The target was bacterial serine acetyltransferase.

Target sequence: MLLNAKYASGGGIKLISKLKLHNLNNKFGCGISPMTDIEACPEFPHGLYGIFISRYAKIGKGCVIFQQVTIGSNSIKTSGSYGAPVIGDYCYIGSGAKIIGGIRIGNNVRIGANCIVCTDVPDNSTVVLEKARIIPHDYKLDNRFYGNI

Starting minibinder sequence: SNRERYHRELKDLMRLVVEIMKEANGAEEVEEAYEDFAEALEDSPDDLRVKERAFRRFMRAVRRNDTDGLFDEESFRIARVLFMIAVQAP

Backbone model:
């Protein structure tokens, strides 16, 4: 309302755009920076919910990124993986995956859900977690919530 | 729908860009690129690549014709992120 089209300016539109971006990031609980080097818009099959991408990351074309993915910097300067991830083309990043540090993810990589990836991954690879350990019981567990003790 | 709402909000912002550039040389190119993008949203609502191509053409048209320097690089970077979020909101 304060910006009449006749008196609107480039700075005014920039301010409105920043406010909209802030509101969208807050609404989805996501963090997408204008500074991130993204070659082509990724597919987000479930929207941006919980997706955080470092402003210093690089993402190639044709990537698919599911909800709750973090592509994050390692800011520990003495670390062997200091920096932000560089992700190649045509990667499929499963929900909840964490890709952290100055590592290279090659082209055509599939990263399984909830994988924590802190090392380089070569082209044409699949990253998966080890199978969950299942501990069966022959008795009924007490799964009631005891919040006030 | 939420998709239609976010598409409309993005289009409203782009119309403001068209309006402030209507006095510039090449205003017709910017407006035509906007109309092509609006058409892409209506005709190809589920085709991200078609929508992205049309949006990029709009940004190029704005960049090419912004002889007065109304928009800096940060402005275009913000617009791109807004596009990425808005056209894929569930």
């Amino acid at each position: 309302m304060l910006l009449n089209a006749k008196y609107a300016s480039g700075g005014g539109i920039k301010l409105i755009s920043k406010l909209k971006l802030h509101n969208l990031n807050n609404k989805f609980g996501c963090g997408i920076s204008p500074m991130t080097d993204i070659e082509a818009c990724p597919e987000f099959p479930h929207g941006l919910y919980g997706i955080f991408i470092s402003r210093y990351a690089k993402i190639g074309k044709g990537c698919v990124i599911f909800q709750q993915v973090t592509i994050g910097s390692n800011s520990i300067k003495t670390s062997g993986s200091y920096g932000a991830p560089v992700i190649g083309d045509y990667c499929y990043i499963g929900s909840g995956a964490k890709i952290i540090g100055g590592i290279r993810i090659g082209n055509n990589v599939r990263i399984g859900a909830n994988c924590i990836v802190c090392t380089d991954v070569p082209d044409n690879s699949t990253v998966v977690l080890e199978k969950a350990r299942i501990i069966p019981h022959d008795y009924k567990l007490d799964n009631r919530f005891y919040g006030n003790i | 729908s939420n998709r239609e709402r976010y598409h409309r909000e993005l289009k409203d912002l782009m119309r403001l860009v068209v309006e402030i550039m209507k006095e510039a040389n090449g205003a017709e190119e910017v407006e035509e690129a906007y109309e092509d993008f609006a058409e892409a949203l209506e005709d190809s609502p589920d085709d991200l690549r078609v929508k992205e191509r049309a949006f990029r053409r709009f940004m190029r048209a704005v960049r090419r014709n912004d002889t007065d320097g109304l928009f800096d690089e940060e402005s275009f970077r913000i617009a791109r992120v807004l596009f990425m979020i808005a056209v894929q909101a569930p």

Every structure and binding outcome described here was computed, and none was measured.

## Candidate 1: Tyr6Phe/Ser75Glu

The binder mutations Tyr6Phe/Ser75Glu were disfavored by the calculation, and the starting design remained the incumbent. In binder helix 1, Phe6 lacked the tyrosine hydroxyl but still lay against target Leu24, Lys27 and Phe28. In helix 4, where Ser75 had only grazed target Lys14, Glu75 met target Ile13 and Lys14 and hydrogen-bonded to the latter's backbone. Binder Arg77 and Ile78 also gained contacts, while Leu13 lost target Ser17. These changes offered no clear reason for the decline.

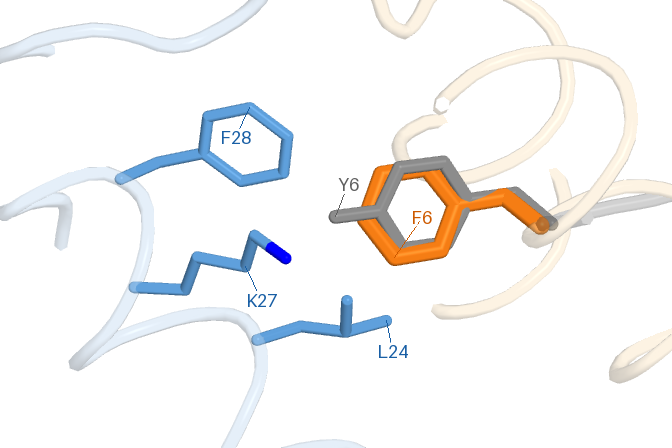
Tyr6Phe beside target Leu24, Lys27 and Phe28, with the old side chain in gray, the new one in orange and target residues in blue. Only one of the repeated predictions is pictured each time, with dashes for its possible hydrogen bonds; the text counts only contacts that most of the models share.

## Candidate 2: Glu9Met/Leu82Phe

The calculation strongly disfavored Glu9Met/Leu82Phe. Binder position 9, in helix 1, made only marginal contact before and after. Leu82, in helix 4, had rested on target Ser17, Lys20 and Leu21, whereas Phe82 kept Lys20 and exchanged the others for target Leu24. Several contacts shifted elsewhere, so the bulky ring may have changed how the binder sat along the target helix.

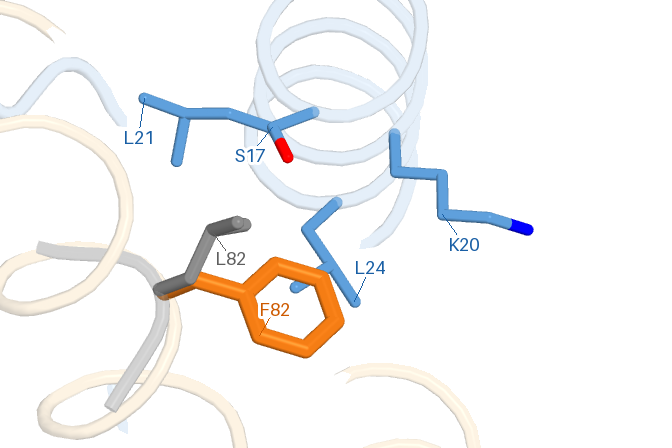
Leu82Phe with target Ser17, Lys20, Leu21 and Leu24.

## Candidate 3: Tyr6Trp/Arg49Lys

Tyr6Trp/Arg49Lys was disfavored relative to the incumbent. Despite its larger ring, binder Trp6 lost target Leu24, keeping Lys27 and Phe28. In binder helix 3, Arg49 had hydrogen-bonded to the backbone of target Cys41, but Lys49 made no lasting contact. Lysine preserves the charge of arginine without its reach or its array of hydrogen-bond donors. Either loss could have contributed.

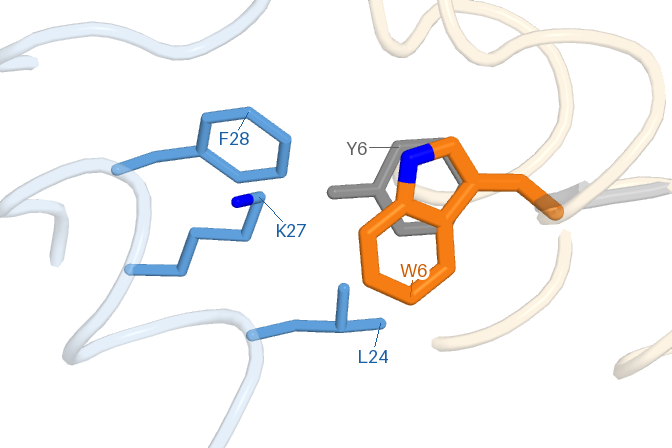
Tyr6Trp with target Leu24, Lys27 and Phe28.

## Candidate 4: Glu52Ile/Gln88Ile

Glu52Ile/Gln88Ile was heavily disfavored. Glu52, in binder helix 3, had contacted target Ala40 and hydrogen-bonded to the Cys41 backbone, and Ile52 did neither. Gln88, in helix 4, had bonded to the backbone of target Pro42 and Phe44, whereas Ile88 merely leaned on Phe44. Binder Leu48 and Phe83 also lost their contacts with this loop. Its exposed backbone probably needed polar partners, which isoleucine side chains cannot supply.

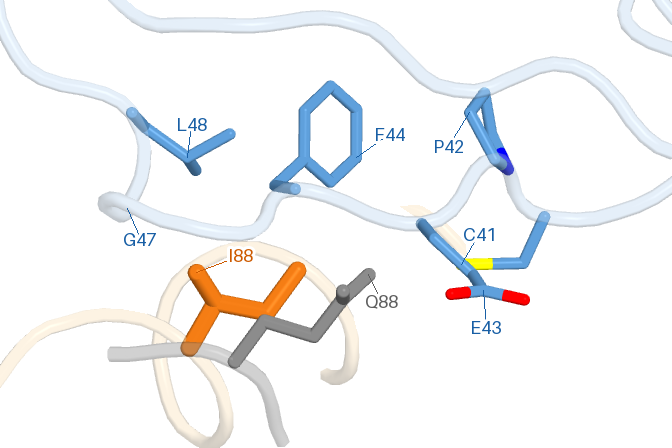
Gln88Ile with target Cys41, Pro42, Glu43 and Phe44.

## Candidate 5: Leu13Ser/Leu70Tyr

The calculation disfavored Leu13Ser/Leu70Tyr. In binder helix 1, Ser13 traded the leucine's contact with target Ser17 for a hydrogen bond to target Lys20. Binder loop position 70 stayed at the fringe, near target Gly10. Binder Val17 and Phe71 both lost target Ile13, suggesting that the new polar contact did not make up for looser hydrophobic packing.

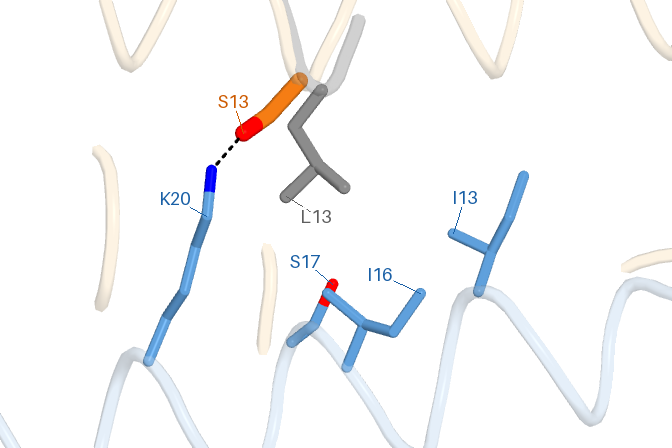
Leu13Ser with target Ile13, Ile16, Ser17 and Lys20.

## Candidate 6: Ser75Glu/Arg77Phe

Ser75Glu/Arg77Phe, both in binder helix 4, was strongly disfavored. Ser75 had brushed target Lys14 and Arg77 had lain against target Pro34, but the mutant could not be placed reliably, leaving its contacts unknown. Glu75 had been compatible with a defined complex in candidate 1, which pointed tentatively to Arg77Phe or to the combination.

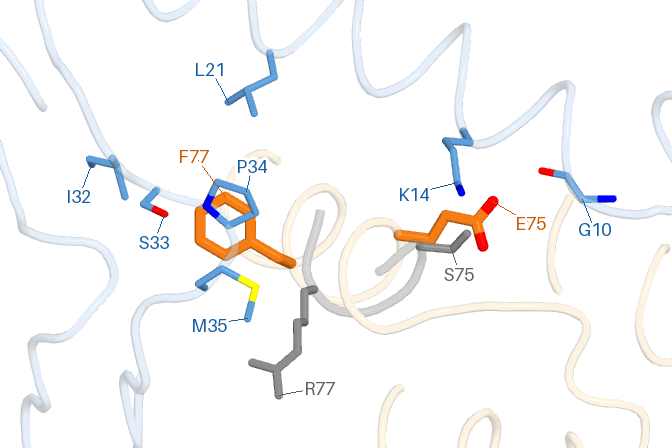
Ser75Glu/Arg77Phe with target Lys14, Leu21, Pro34 and Met35.

## Candidate 7: Ala79Leu/Leu82Ile

Ala79Leu/Leu82Ile was favored by the calculation and became the incumbent, so both helix 4 mutations were carried forward. Binder Ile82 kept the leucine's contacts with target Ser17, Lys20 and Leu21 and added Leu24. Binder Leu79 lightly touched target Ser17, where alanine had made no stable contact.

Elsewhere, binder Arg77, Ile78 and Ala89 gained target Met35, Leu21 and Phe28, respectively, although a few contacts were lost, including the bond from binder Arg80 to the target Glu39 backbone. Unlike phenylalanine at position 82, isoleucine reached target Leu24 without giving up Leu21. Its compact, branched shape may have suited this helical face, but its effect was not separated from that of Ala79Leu.

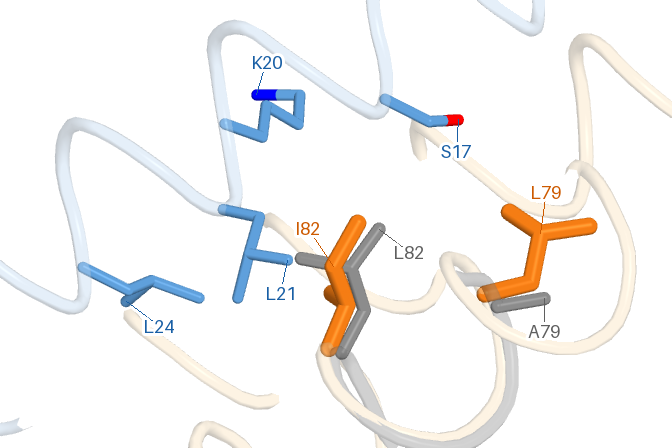
Ala79Leu/Leu82Ile with target Ser17, Lys20, Leu21 and Leu24.

## Candidate 8: Ile78Leu/Ala89Ile

Ile78Leu/Ala89Ile was neither favored nor disfavored, and the incumbent was kept. In binder helix 4, Leu78 retained target Ser17, Lys18 and Pro34 but lost Leu21. In the binder's terminal loop, Ile89 met target Phe28, as alanine had. Both substitutions preserved aliphatic character, which may explain why they were tolerated together.

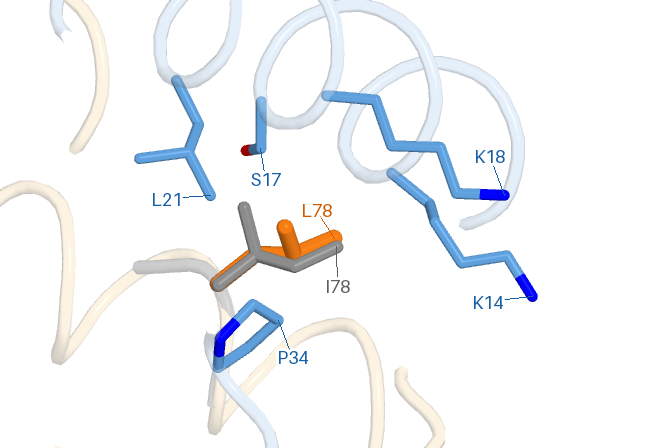
Ile78Leu with target Ser17, Lys18, Leu21 and Pro34.

## Candidate 9: Leu48Lys/Ile85Tyr

Leu48Lys/Ile85Tyr was disfavored by a wide margin, and no trustworthy binding arrangement emerged. Leu48, in binder helix 3, had rested on target Cys41 and Glu43. Ile85, in helix 4, had sat among the target's Leu24, Phe28 and Leu48. A larger, hydroxyl-bearing ring may have fitted that hydrophobic site poorly, although the new charge at binder position 48 could also have interfered.

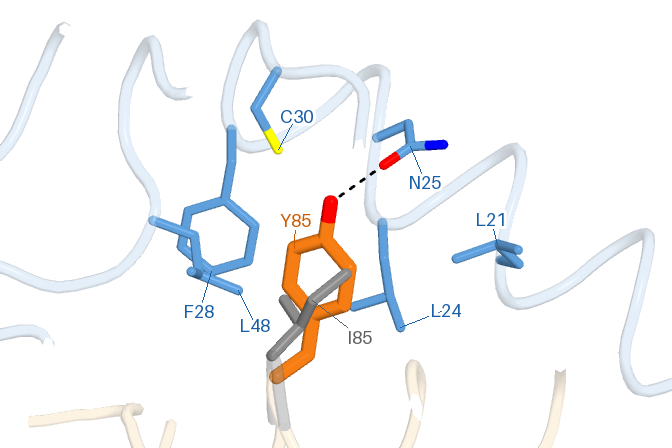
Ile85Tyr with target Leu21, Leu24, Phe28 and Leu48.

## Candidate 10: Ile78Phe/Met84Tyr

The helix 4 pair Ile78Phe/Met84Tyr was disfavored. Binder Phe78 reached the same target residues as isoleucine, and Tyr84 kept the methionine's contacts with target Ile38 and Cys41. Binder Arg80 moved its hydrogen bond from the backbone of target Ile38 to that of Thr36. The contacts did little to explain the outcome, though rigid rings may have fitted less closely.

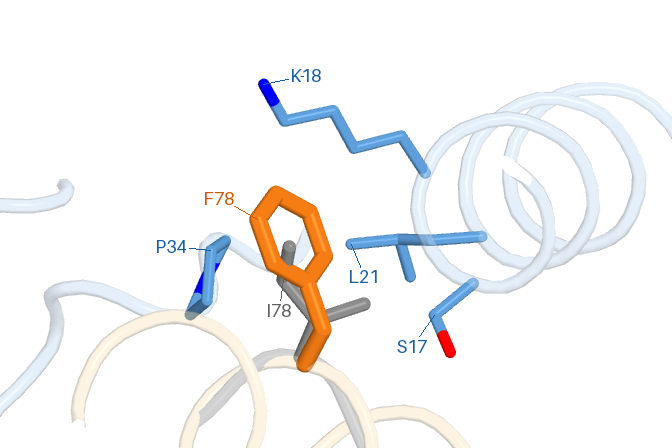
Ile78Phe with target Ser17, Lys18, Leu21 and Pro34.

## Candidate 11: Glu52Asp/Arg56Gln

The calculation was essentially indifferent to Glu52Asp/Arg56Gln, and the pair was not adopted. Both helix 3 side chains became shorter: Asp52 lost the hydrogen bond to the target Cys41 backbone, and Gln56 lost that to the target Glu39 backbone. These bonds therefore appeared dispensable, hinting that Gln88Ile had been the costlier mutation in candidate 4.

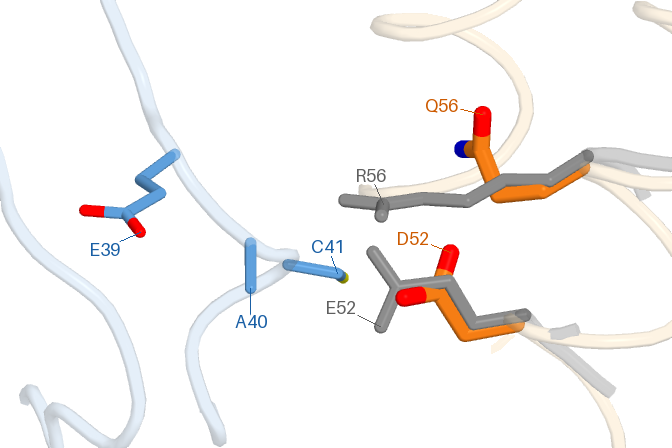
Glu52Asp/Arg56Gln with target Glu39, Ala40 and Cys41.

## Candidate 12: Phe71Pro/Ile85Ala

Phe71Pro/Ile85Ala was sharply disfavored, and the binder's position became uncertain. Alanine removed most of the side chain that had engaged target Leu24, Phe28 and Leu48. Proline replaced a ring that had touched target Ile13, and may also have distorted the binder loop. Together with candidate 9, this suggested that binder position 85 needed a medium-sized hydrophobic residue, although neither candidate changed it alone.

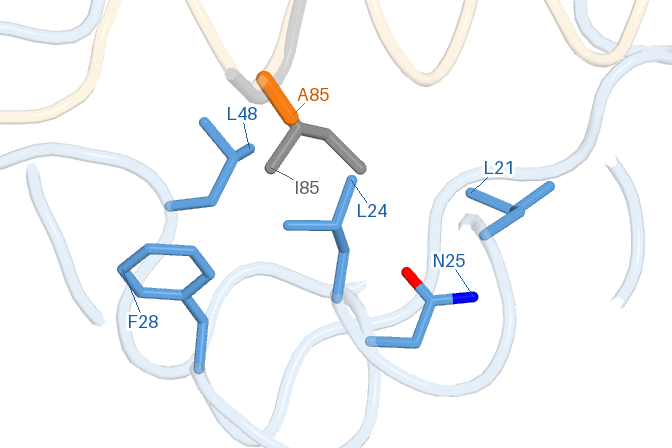
Ile85Ala, with the variant superimposed on the earlier design's pose, beside target Leu21, Leu24, Phe28 and Leu48.

## Candidate 13: Asp72Ile/Arg80Leu

Asp72Ile/Arg80Leu was disfavored by the calculation. In the binder loop, Ile72 touched target Lys14 but could not form the aspartate's salt bridge. In helix 4, Leu80 lost the arginine's hydrogen bond to the target Ile38 backbone and found no other stable partner. Binder Arg56 and Arg77 also lost contacts. Removing polar interactions from two parts of the interface probably accounted for the result.

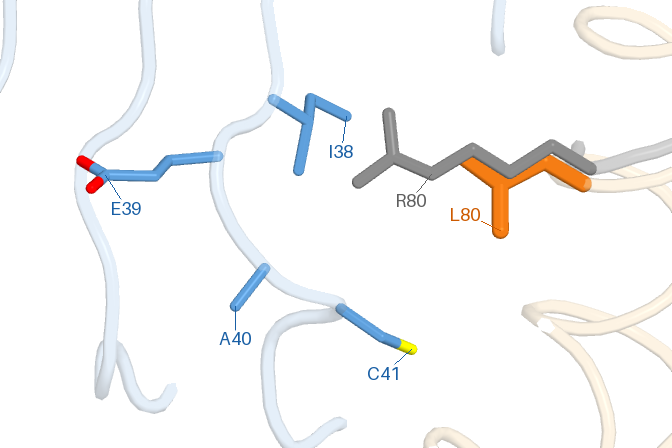
Arg80Leu with target Ile38, Glu39, Ala40 and Cys41.

## Candidate 14: Ile78Asp/Gln88Ile

The calculation heavily disfavored Ile78Asp/Gln88Ile and gave no dependable model of the complex. Binder Asp78 put a charge where isoleucine had met nonpolar target Leu21 and Pro34, and burying it would probably be costly even near target Lys18. Gln88Ile again removed the amide that had bonded to the target loop. Both mutations may have contributed.

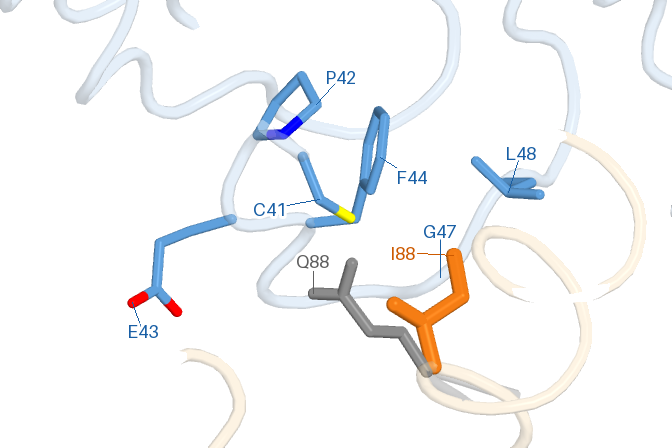
Gln88Ile with target Pro42, Glu43, Phe44, Gly47 and Leu48.

## Candidate 15: Ile78Arg/Pro90Trp

Ile78Arg/Pro90Trp was strongly disfavored, and the binder adopted a different pose. Its Arg78 left the isoleucine's site, hydrogen-bonding to the target Met35 backbone and lying against target Asp37. At the binder's C-terminus, Trp90 met target Lys27, whereas proline had touched Gly47 and Tyr49. Candidates with either charge at binder position 78 had thus fared badly, consistent with a preference for a nonpolar residue there.

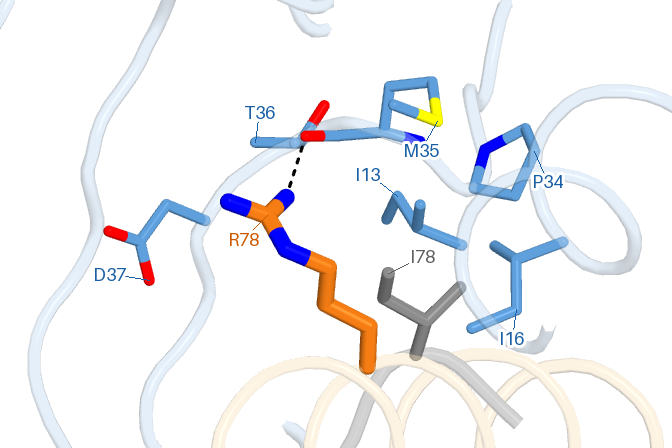
Ile78Arg, with the old binder superimposed on the new pose, beside target Pro34, Met35, Thr36 and Asp37.

## Candidate 16: Leu48Arg/Glu74Asp

Leu48Arg/Glu74Asp was disfavored by a large margin. Binder Arg48 kept the leucine's contacts and added a hydrogen bond to the target Cys41 backbone and a salt bridge with target Glu43. In binder helix 4, Glu74 had paired with both target Lys14 and Lys18, but the shorter Asp74 reached only Lys14. Binder Gln88 and Ala89 also lost target Glu43 and Phe28, respectively. The losses may have outweighed the new bonds, but did not readily explain so large a decline.

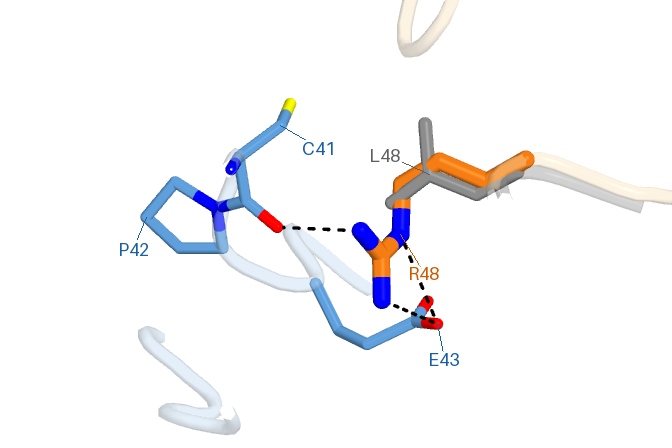
Leu48Arg with target Cys41, Pro42 and Glu43.

## Candidate 17: Ala86Leu/Pro90Gln

The calculation favored Ala86Leu/Pro90Gln, which became the incumbent. In binder helix 4, Ala86 had made no lasting contact, whereas Leu86 reached target Leu24, which binder Tyr6 no longer touched. Binder Gln90 exchanged the proline's packing against target Gly47 and Tyr49 for a hydrogen bond to the target Pro45 backbone and contact with His46. Its own backbone also bonded to target Tyr49.

Leucine plausibly extended the hydrophobic face of helix 4, while glutamine supplied hydrogen-bond donors that proline lacks. Their separate contributions were not resolved.

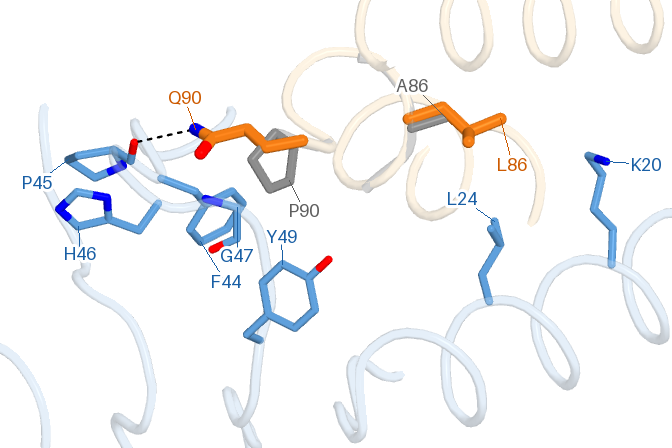
Ala86Leu/Pro90Gln with target Leu24, Pro45, His46 and Tyr49.

## The resulting design

Candidate 17 was the best design overall. It carried Ala79Leu/Leu82Ile/Ala86Leu/Pro90Gln, was strongly favored over the starting design and had a confidently predicted interface.

Final sequence: SNRERYHRELKDLMRLVVEIMKEANGAEEVEEAYEDFAEALEDSPDDLRVKERAFRRFMRAVRRNDTDGLFDEESFRILRVIFMILVQAQ

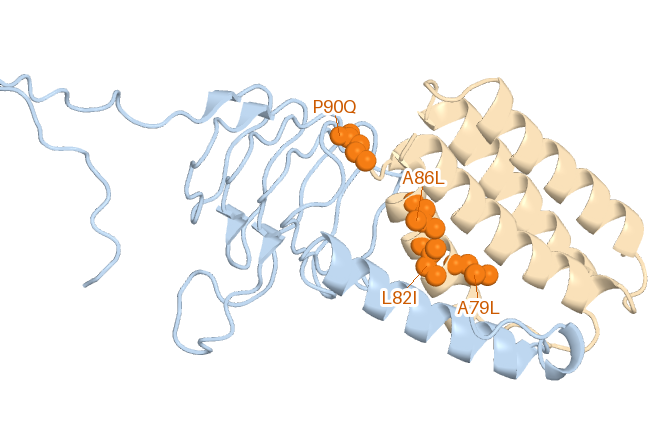
The whole final complex, with the target in pale blue, the binder in pale orange and the side chains that differ from the start as orange spheres.

## What the target wanted from a binder

Because mutations came in pairs, preferences at single positions remained inferences. The predictions favored a nonpolar, nonaromatic face on binder helix 4. Ile78, Val81, Ile82, Ile85 and Leu86 covered a target surface built around Leu21, Leu24, Phe28 and Pro34, while binder Met84 met target Ile38 and Cys41. Leucine appeared tolerable at binder position 78. Binder Leu16, Ile20 and Phe71 added hydrophobic contact around target Ile13.

Around this core, the predictions favored polar side chains able to reach specific partners. Binder Gln88 and Gln90 bonded to the backbone of the target loop from Pro42 to Tyr49, and binder Arg80 to that of target Ile38. Acidic binder Asp72 and Glu74 paired with target Lys14, the glutamate also reaching Lys18. The hydrogen bonds from binder positions 52 and 56 seemed less important.

The predictions argued against charge at binder positions 48 and 78, aromatic rings at 78, 82, 84 and 85, a very small residue at 85, and hydrophobic replacements at 72, 77, 80 and 88. They favored extending aliphatic packing around target Leu24 while keeping polar partners for the target's lysines and exposed loop backbone.